Scientist: The target is an HTH luxR-type domain-containing protein from Pseudomonadota: MEATVETAPAGGPVSPLVQLTPTQMKVLRGVHSGQLNKQIAYELGIAEATVKAHMTALMRKLNVRNRTQVAIAAQALQI

The starting binder is an antibody Fv: VH: QVQLVQSGAEVKKPGASVKVSCKAFGYTFTDHKIHWVRQAPGQGLEWVGWIIPKNGKTNYAQKFQGRVTMTRDTSISTAYMELSRLRSDDTAVYYCARGSYEYPGFDIWGQGTMVTVSS VL: DIQMTQSPSSVSASVGDRVTIACRASESVILVLNWYQQRPGKAPQLLIYAADLLQSGVPSRFSGSGSGTDFTLTINSLQPEDFATYYCQQDFEEPSTFGGGTKLEIK

Here is the predicted structure of the unmutated complex.
């Protein structure tokens, strides 16, 4: 068997956006619009540390490693 | 001294409404969130919702949506929670609690307001 | 909603003992887990926030640990004032939810 089978995109059978909670979608939209974590926290009524926790969760679900990649993923997903 | 002071105990009949006040002392009222949490006698803690005092924005647990209204008056550093169409299982101590925009956790709690709903 | 399960529901212990209370979330809350102490007839008081950060004014005999779904509150060298009910709380997703509580009683 060929060992170089490409991994299915993150949105294969299930789009990564479908896996996001409503809060994580709001965080993603904030990142996409260029908001700081503190601004997102204020808008959502949650603590900045909680925004950071949601960033960790959504980075895992989007299979990205940093905030810049989150913004790129958000652009690619046309949110 | 930072503290939250709540209005006194209330006794209500089913179908009535209650409005509990929570006055902040010792800090800038608009710099923190206010949460409301209730505790039925002998039971655990149940989150009701929050209000952002600076702009009045609210968010309620779905269980209370349509029956709870949270407001505030920044000129007197006071938050309010009103619960309508009361029923016997609304009998509880209602707490206000302060939340930070930086870290989770409710670091200051009011003394609680007992609301008893009985026919 | 994220359900929080505390165990045990009650524990008897003596002054000087070490007590461990567990809290499990039905899904990951990363580190957004707080612990509260409630003495009879009093409002809850924050002990630990963000899983392991000690609130100002709380004695160092209290500590928190864990991440994801499994969290622990530890009280080293139990004091008479520590006999109370303890609640964990996740504040990761709304509605914020609390564990059922653990009552710590003097033996």
């Amino acid at each position: 068997m060929e060992a170089t089978v490409e991994t299915a995109p993150a949105g294969g059978p299930v789009s990564p956006l479908v896996q996001l909670t409503p809060t994580q979608m709001k965080v993603l939209r904030g990142v996409h619009s260029g908001q700081l974590n503190k601004q997102i926290a204020y808008e959502l009524g949650i603590a900045e540390a909680t925004v950071k926790a949601h960033m960790t969760a959504l980075m895992r679900k989007l299979n990205v490693r940093n905030r810049t990649q989150v913004a790129i993923a958000a652009q690619a997903l046309q949110i | 001294q930072v503290q939250l002071v709540q209005s006194g105990a209330e006794v209500k009949k089913p179908g009535a409404s209650v409005k509990v006040s929570c006055k902040a002392f010792g800090y800038t009222f608009t710099d923190h969130k206010i949460h409301w949490v209730r505790q039925a006698p002998g039971q655990g803690l149940e989150w009701v919702g929050w209000i952002i005092p600076k702009n009045g924005k609210t968010n309620y647990a779905q269980k209370f949506q349509g029956r709870v209204t949270m407001t505030r008056d920044t000129s007197i550093s006071t938050a309010y929670m009103e619960l309508s169409r009361l029923r016997s299982d609304d009998t509880a101590v209602y707490y206000c609690a302060r939340g930070s925009y930086e870290y989770p956790g409710f670091d200051i709690w009011g003394q609680g307001t007992m609301v008893t709903v009985s026919s | 909603d994220i359900q929080m399960t505390q165990s045990p529901s009650s524990v008897s212990a003596s002054v000087g003992d070490r007590v461990t209370i567990a809290c499990r979330a039905s899904e990951s809350v990363i580190l957004v887990l707080n612990w509260y102490q409630q003495r009879p007839g009093k409002a809850p008081q924050l002990l630990i926030y963000a899983a392991d950060l000690l609130q100002s004014g709380v004695p160092s005999r209290f500590s928190g640990s864990g991440s994801g779904t499994d969290f622990t509150l530890t009280i080293n060298s139990l004091q008479p004032e520590d006999f109370a009910t303890y609640y964990c709380q996740q504040d990761f997703e709304e509605p914020s939810t609390f564990g059922g509580g653990t009552k710590l009683e003097i033996k």

How does it sit, numbering each chain sequentially?

Colleague: The structures and outcomes here are all computed predictions, plausible but unverified by measurement. The heavy-chain loops cover target Y42 to A49, where a short loop links two helices. The light-chain loops meet target T50, A53 and H54, plus T21 and T23.

Scientist: Heavy-chain K33 rests against target G45 and hydrogen-bonds to its backbone. Give me a call on K33V: keep, cut, or indifferent?

Colleague: Cut; predicted binding worsens sharply. No reliable pose emerges, but losing that hydrogen bond may be costly in this parent.

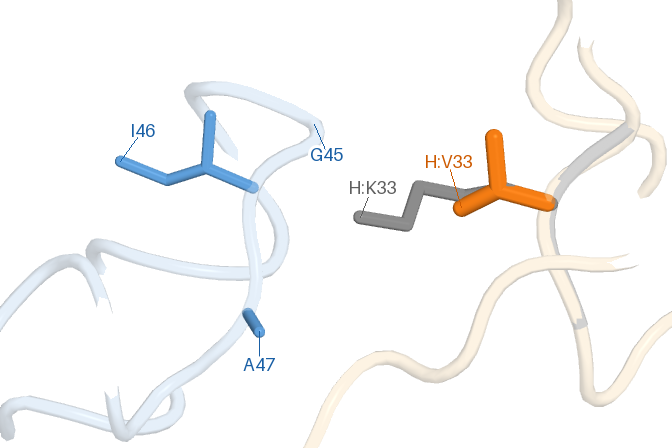
Heavy-chain K33V overlaid on the parent's pose, with the old side chain gray, the new orange, and target G45, I46 and A47 blue. The close-ups each come from a single predicted structure, whose polar contacts are dashed; the discussion ignores those that don't recur across predictions.

Scientist: Light-chain F92 lies against target A53 and H54, its backbone hydrogen-bonding to H54. Describe the affinity change from F92H.

Colleague: Predicted affinity falls steeply, and the pose is uncertain. Smaller, more polar histidine probably covers this helix patch less well.

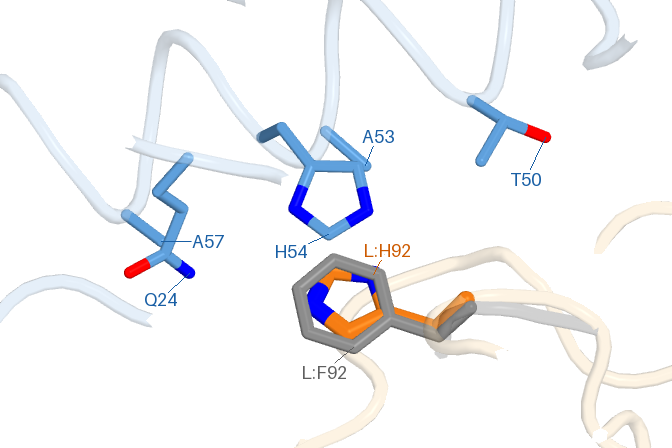
Light-chain F92H overlaid near target A53 and H54.

Scientist: Light-chain V32 contacts target T50. How does V32T affect the bound state?

Colleague: The modelled complex is destabilised, with no dependable pose. Threonine has valine's shape, so the cost may come from burying a hydroxyl.

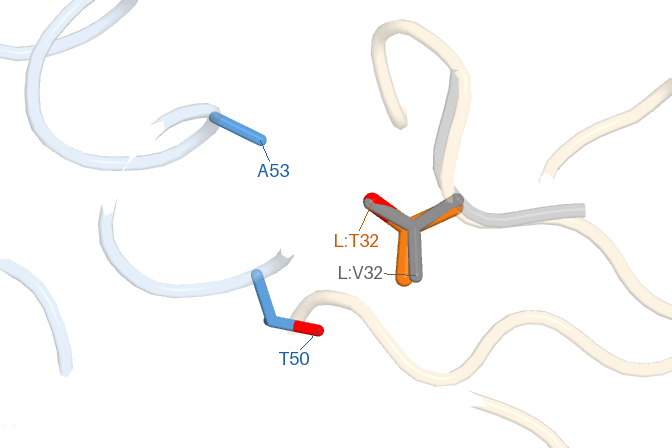
Light-chain V32T beside target T50 and A53.

Scientist: Back to heavy-chain K33 and its bond to target G45. Rate K33T: helps, hurts, or neutral?

Colleague: Hurts badly in the prediction, leaving the placement unclear. Threonine is presumably too short to make lysine's bond.

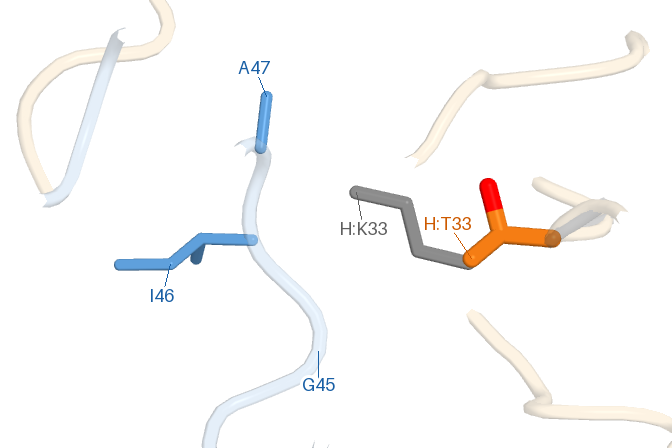
Heavy-chain K33T overlaid near target G45, I46 and A47.

Scientist: Light-chain E93 hydrogen-bonds to target T21 and T23 and leans on T21 and H54. Should I worry that E93D might wreck binding?

Colleague: No, predicted binding barely moves, and the parent stays. Aspartate loses the packing against T21 but keeps both hydrogen bonds, which may matter more.

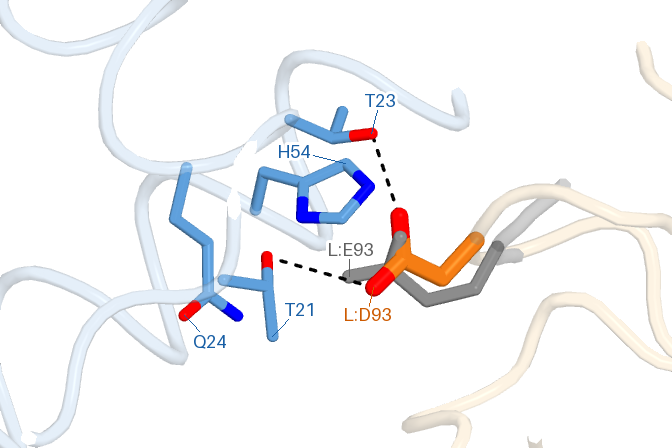
Light-chain E93D with target T21, T23 and H54.

Scientist: Light-chain D91 only grazes target T50. Your call on D91R: keep, cut, or indifferent?

Colleague: Cut; computed binding is far worse, without a trustworthy pose. A bulky, oppositely charged side chain could disturb the binder's loop.

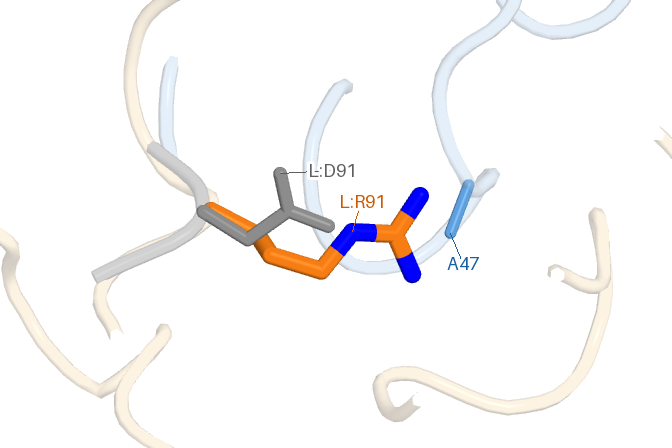
Light-chain D91R overlaid near target A47.

Scientist: Heavy-chain E102 bonds to target A49, backbone to backbone. What does E102N do to affinity?

Colleague: Predicted affinity falls, and the pose is unresolved. Asparagine could make the same backbone bond, so that contact doesn't explain the loss.

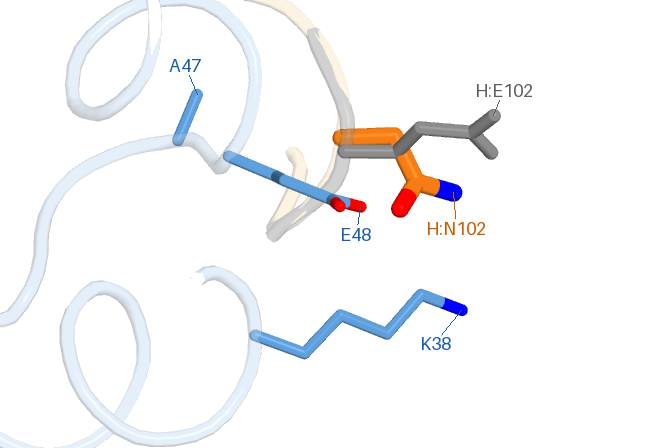
Heavy-chain E102N with target K38, A47 and E48.

Scientist: Light-chain F92R replaces the ring against target A53 and H54. How would you characterise its impact?

Colleague: The modelled bound state is strongly destabilised, with no clear placement. Together with histidine, this suggests the patch prefers a nonpolar ring.

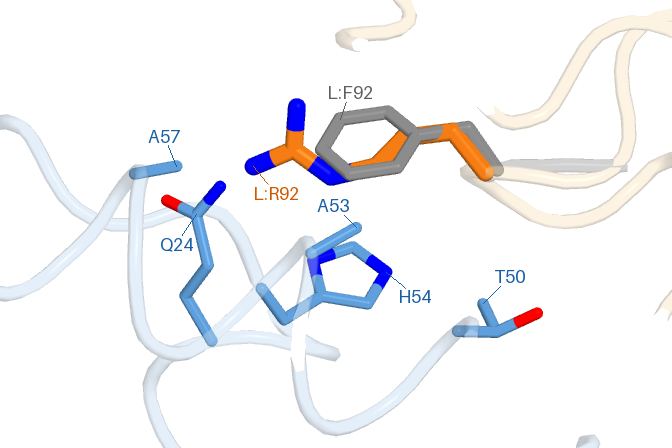
Light-chain F92R overlaid near target A53 and H54.

Scientist: Heavy-chain P104 brushes target A47, A49 and T50. How do you rate P104E?

Colleague: It hurts predicted binding. The geometry is uncertain, but proline may shape the binder's loop, and these target residues offer glutamate no countercharge.

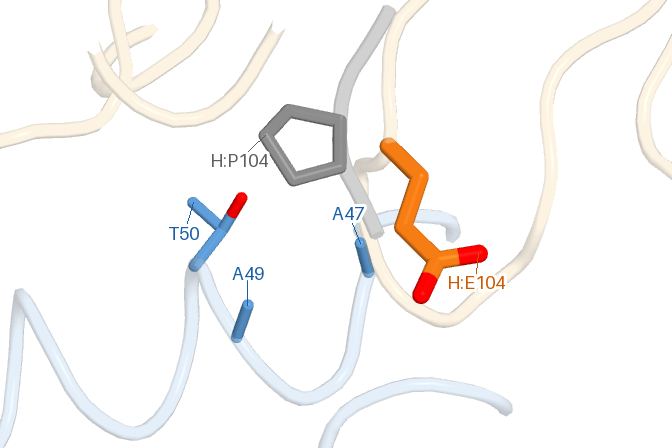
Heavy-chain P104E overlaid near target A47, A49 and T50.

Scientist: Light-chain L31 has no steady target contact. I'm worried L31D might wreck binding. Should I be?

Colleague: No, binding is predicted to improve, and this design becomes the parent. Aspartate just skims target A53, too little to explain the gain.

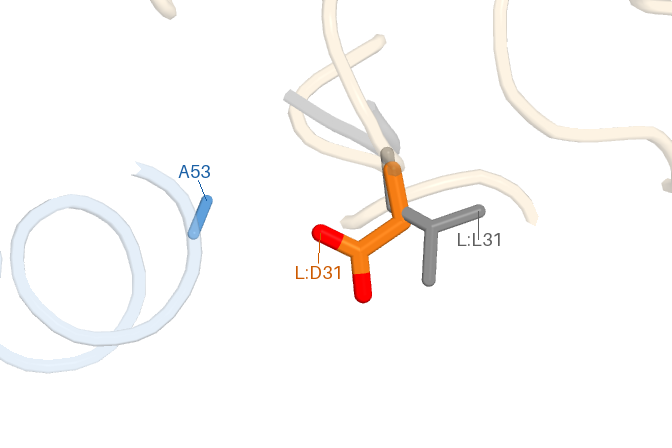
Light-chain L31D beside target A53.

Scientist: Light-chain E94 lightly touches target I46. Is E94P keep, cut, or indifferent?

Colleague: Keep; predicted binding improves, so it joins L31D in the parent. Proline grazes target T23. Light-chain E93 leaves target H54, settles against T23 and bonds to its backbone, while heavy-chain I52 gains contact with target G45. Proline may stiffen the loop and position its neighbour.

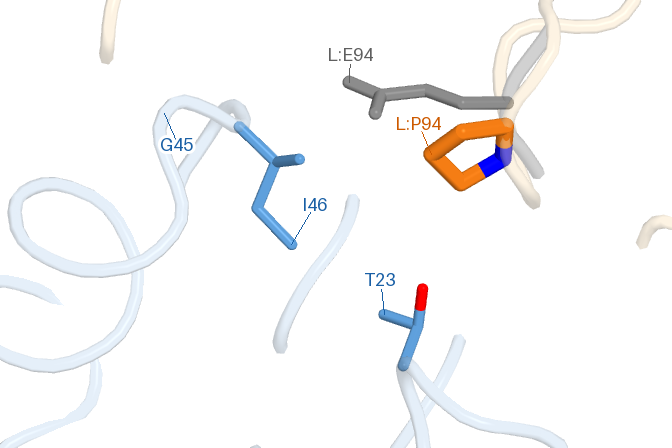
Light-chain E94P with target T23, G45 and I46.

Scientist: Light-chain D91 still scarcely reaches target T50. Describe the affinity change from D91N.

Colleague: Predicted affinity drops sharply. Asparagine keeps that faint touch, but light-chain E93 loses its packing against target T23. Since arginine also fares badly, the negative charge may help organise the loop.

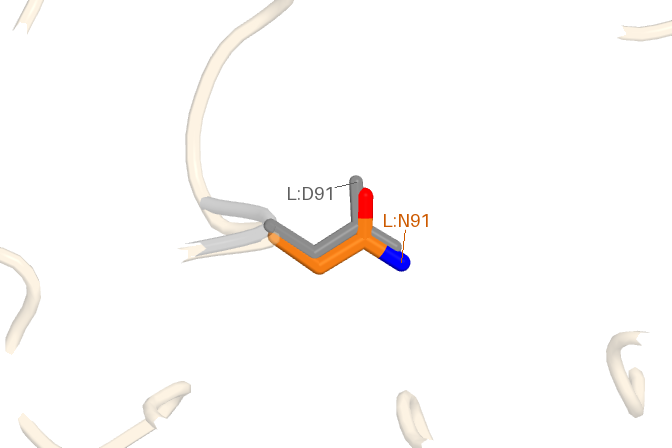
Light-chain D91N, with no target residue close enough to draw.

Scientist: Heavy-chain Y101 lies against target Y42 and pairs backbones with target E48. What does Y101N do to the bound state?

Colleague: It is predicted to be destabilised. The backbone bond survives, but this position's contact with Y42 goes. Heavy-chain N55 now hydrogen-bonds to target Y42 and heavy-chain Y103 meets target A49, apparently without making up for the ring.

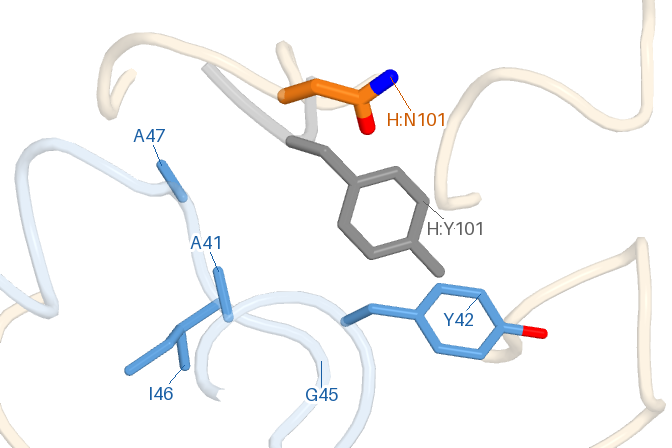
Heavy-chain Y101N with target A41, Y42 and G45.

Scientist: Heavy-chain P104 again, skimming target A47, A49 and T50. Rate P104Y: helps, hurts, or neutral?

Colleague: Hurts, by the prediction. Tyrosine presses against A49 and T50, but packing is lost between heavy-chain Y101 and target Y42, light-chain V32 and target T50, and light-chain E93 and target T23. Like glutamate, it may disrupt a fit that compact proline allows.

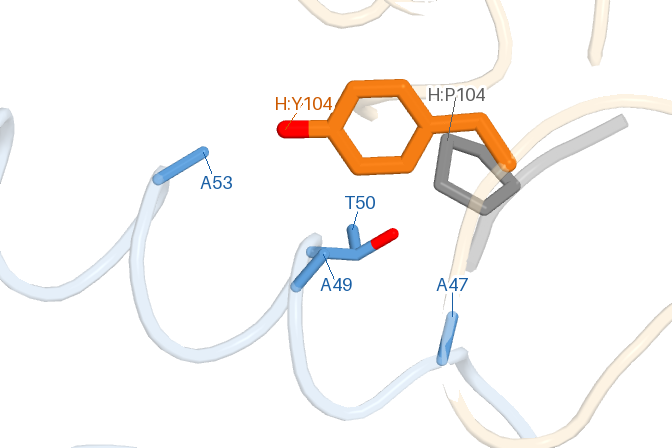
Heavy-chain P104Y with target A47, A49 and T50.

Scientist: Heavy-chain K33 still touches target G45 and bonds to its backbone. Should I worry about K33V on the present parent?

Colleague: No, predicted binding improves greatly, making this the new parent. Valine loses the bond but stays against G45, which heavy-chain Y101 now also reaches. Glycine has no side chain, so compact valine may allow a closer fit. The same swap fares badly without light-chain L31D and E94P; perhaps they steady the interface enough to make lysine's bond dispensable, though neither can be credited alone.

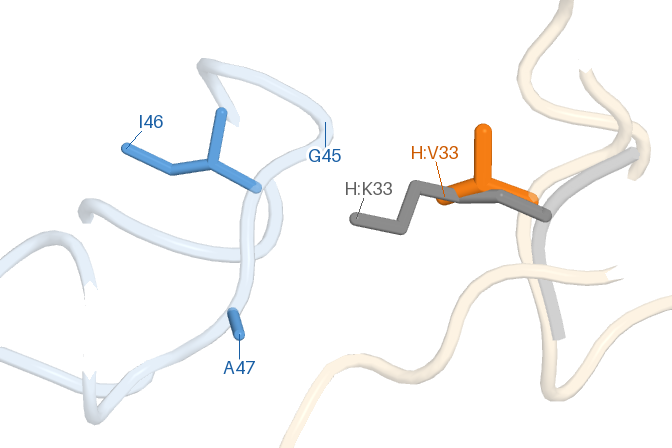
Heavy-chain K33V with target G45, I46 and A47.

Scientist: Light-chain E93 nestles against target T21 and T23, hydrogen-bonding to both and to the T23 backbone. Your call on E93T?

Colleague: Cut; expected binding is far worse, with no convincing pose. Short, neutral threonine probably cannot bridge the target's hydroxyls.

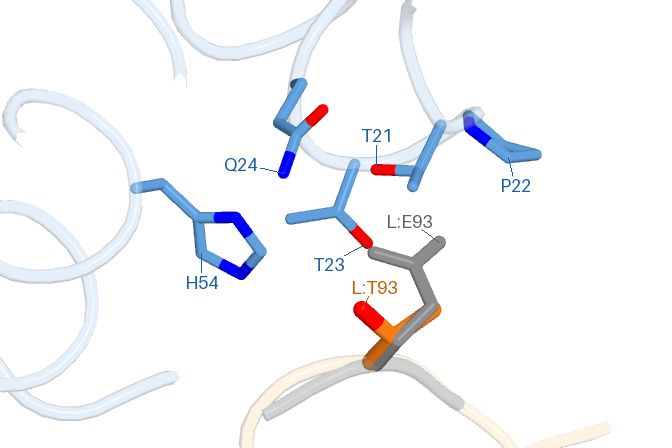
Light-chain E93T overlaid near target T21, T23 and H54.

Scientist: Light-chain E93N replaces that same link to target T21 and T23. How does affinity change?

Colleague: Predicted affinity falls steeply. Asparagine touches T21 but loses the hydrogen bonds, while light-chain I30 gains contact with target T56. Similarly sized aspartate is tolerated in the starting design, which points to the carboxylate as the important feature.

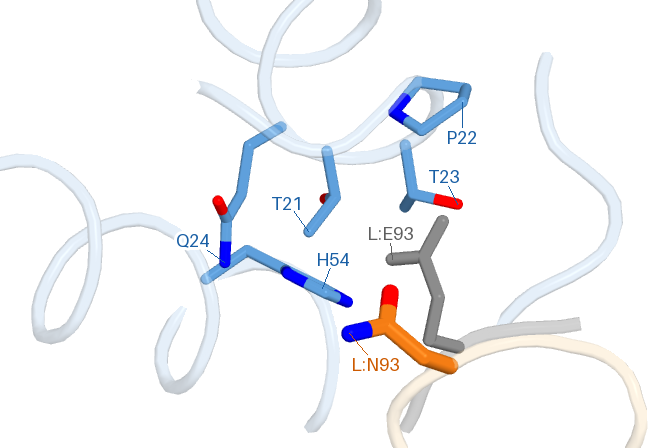
Light-chain E93N with target T21, T23 and H54.

Scientist: Light-chain I30 sits against target A53. How would you characterise the impact of I30Y?

Colleague: The modelled bound state is about as stable, so the parent stays. Tyrosine covers target A53, T56 and A57 and hydrogen-bonds to target R60. The contacts don't explain why that brings no gain.

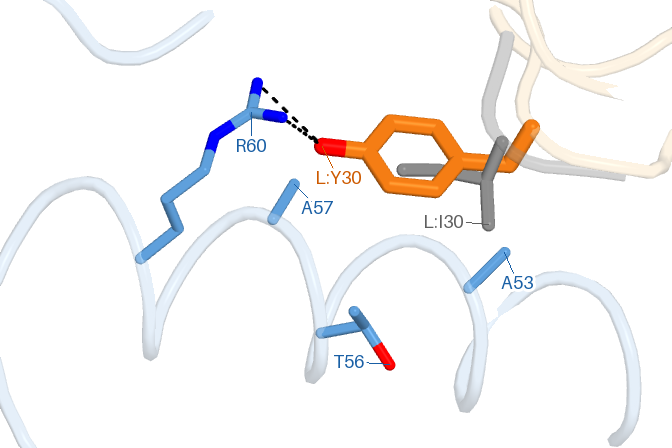
Light-chain I30Y with target A53, T56, A57 and R60.

Scientist: Which design ranks best overall?

Colleague: The one carrying heavy-chain K33V with light-chain L31D and E94P, predicted to bind far better than the start: VH: QVQLVQSGAEVKKPGASVKVSCKAFGYTFTDHVIHWVRQAPGQGLEWVGWIIPKNGKTNYAQKFQGRVTMTRDTSISTAYMELSRLRSDDTAVYYCARGSYEYPGFDIWGQGTMVTVSS VL: DIQMTQSPSSVSASVGDRVTIACRASESVIDVLNWYQQRPGKAPQLLIYAADLLQSGVPSRFSGSGSGTDFTLTINSLQPEDFATYYCQQDFEPPSTFGGGTKLEIK

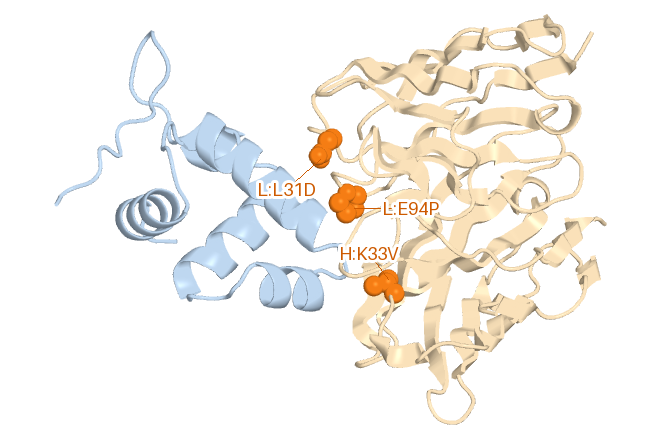
The final complex, with the target pale blue, the binder pale orange, and side chains that differ from the start as orange spheres.

Scientist: So what does this target want from a binder?

Colleague: The predictions favor close packing around target Y42 to G45, using aromatic heavy-chain W50 and Y101 and aliphatic I52 and V33. That valine is favored only once the light chain has D31 and P94. Heavy-chain K57 bonds to the target's E43 backbone, while heavy-chain Y101 and E102 pair backbones with target E48 and A49.

On the light chain, they favor nonpolar V32 and F92 against target T50, A53 and H54, a carboxylate at position 93 for target T21 and T23, and aspartate at 91 despite its slight contact. They argue against polar swaps at light-chain V32 and F92, removing those acids, asparagine at heavy-chain 101 or 102, and bulk or charge in place of heavy-chain P104.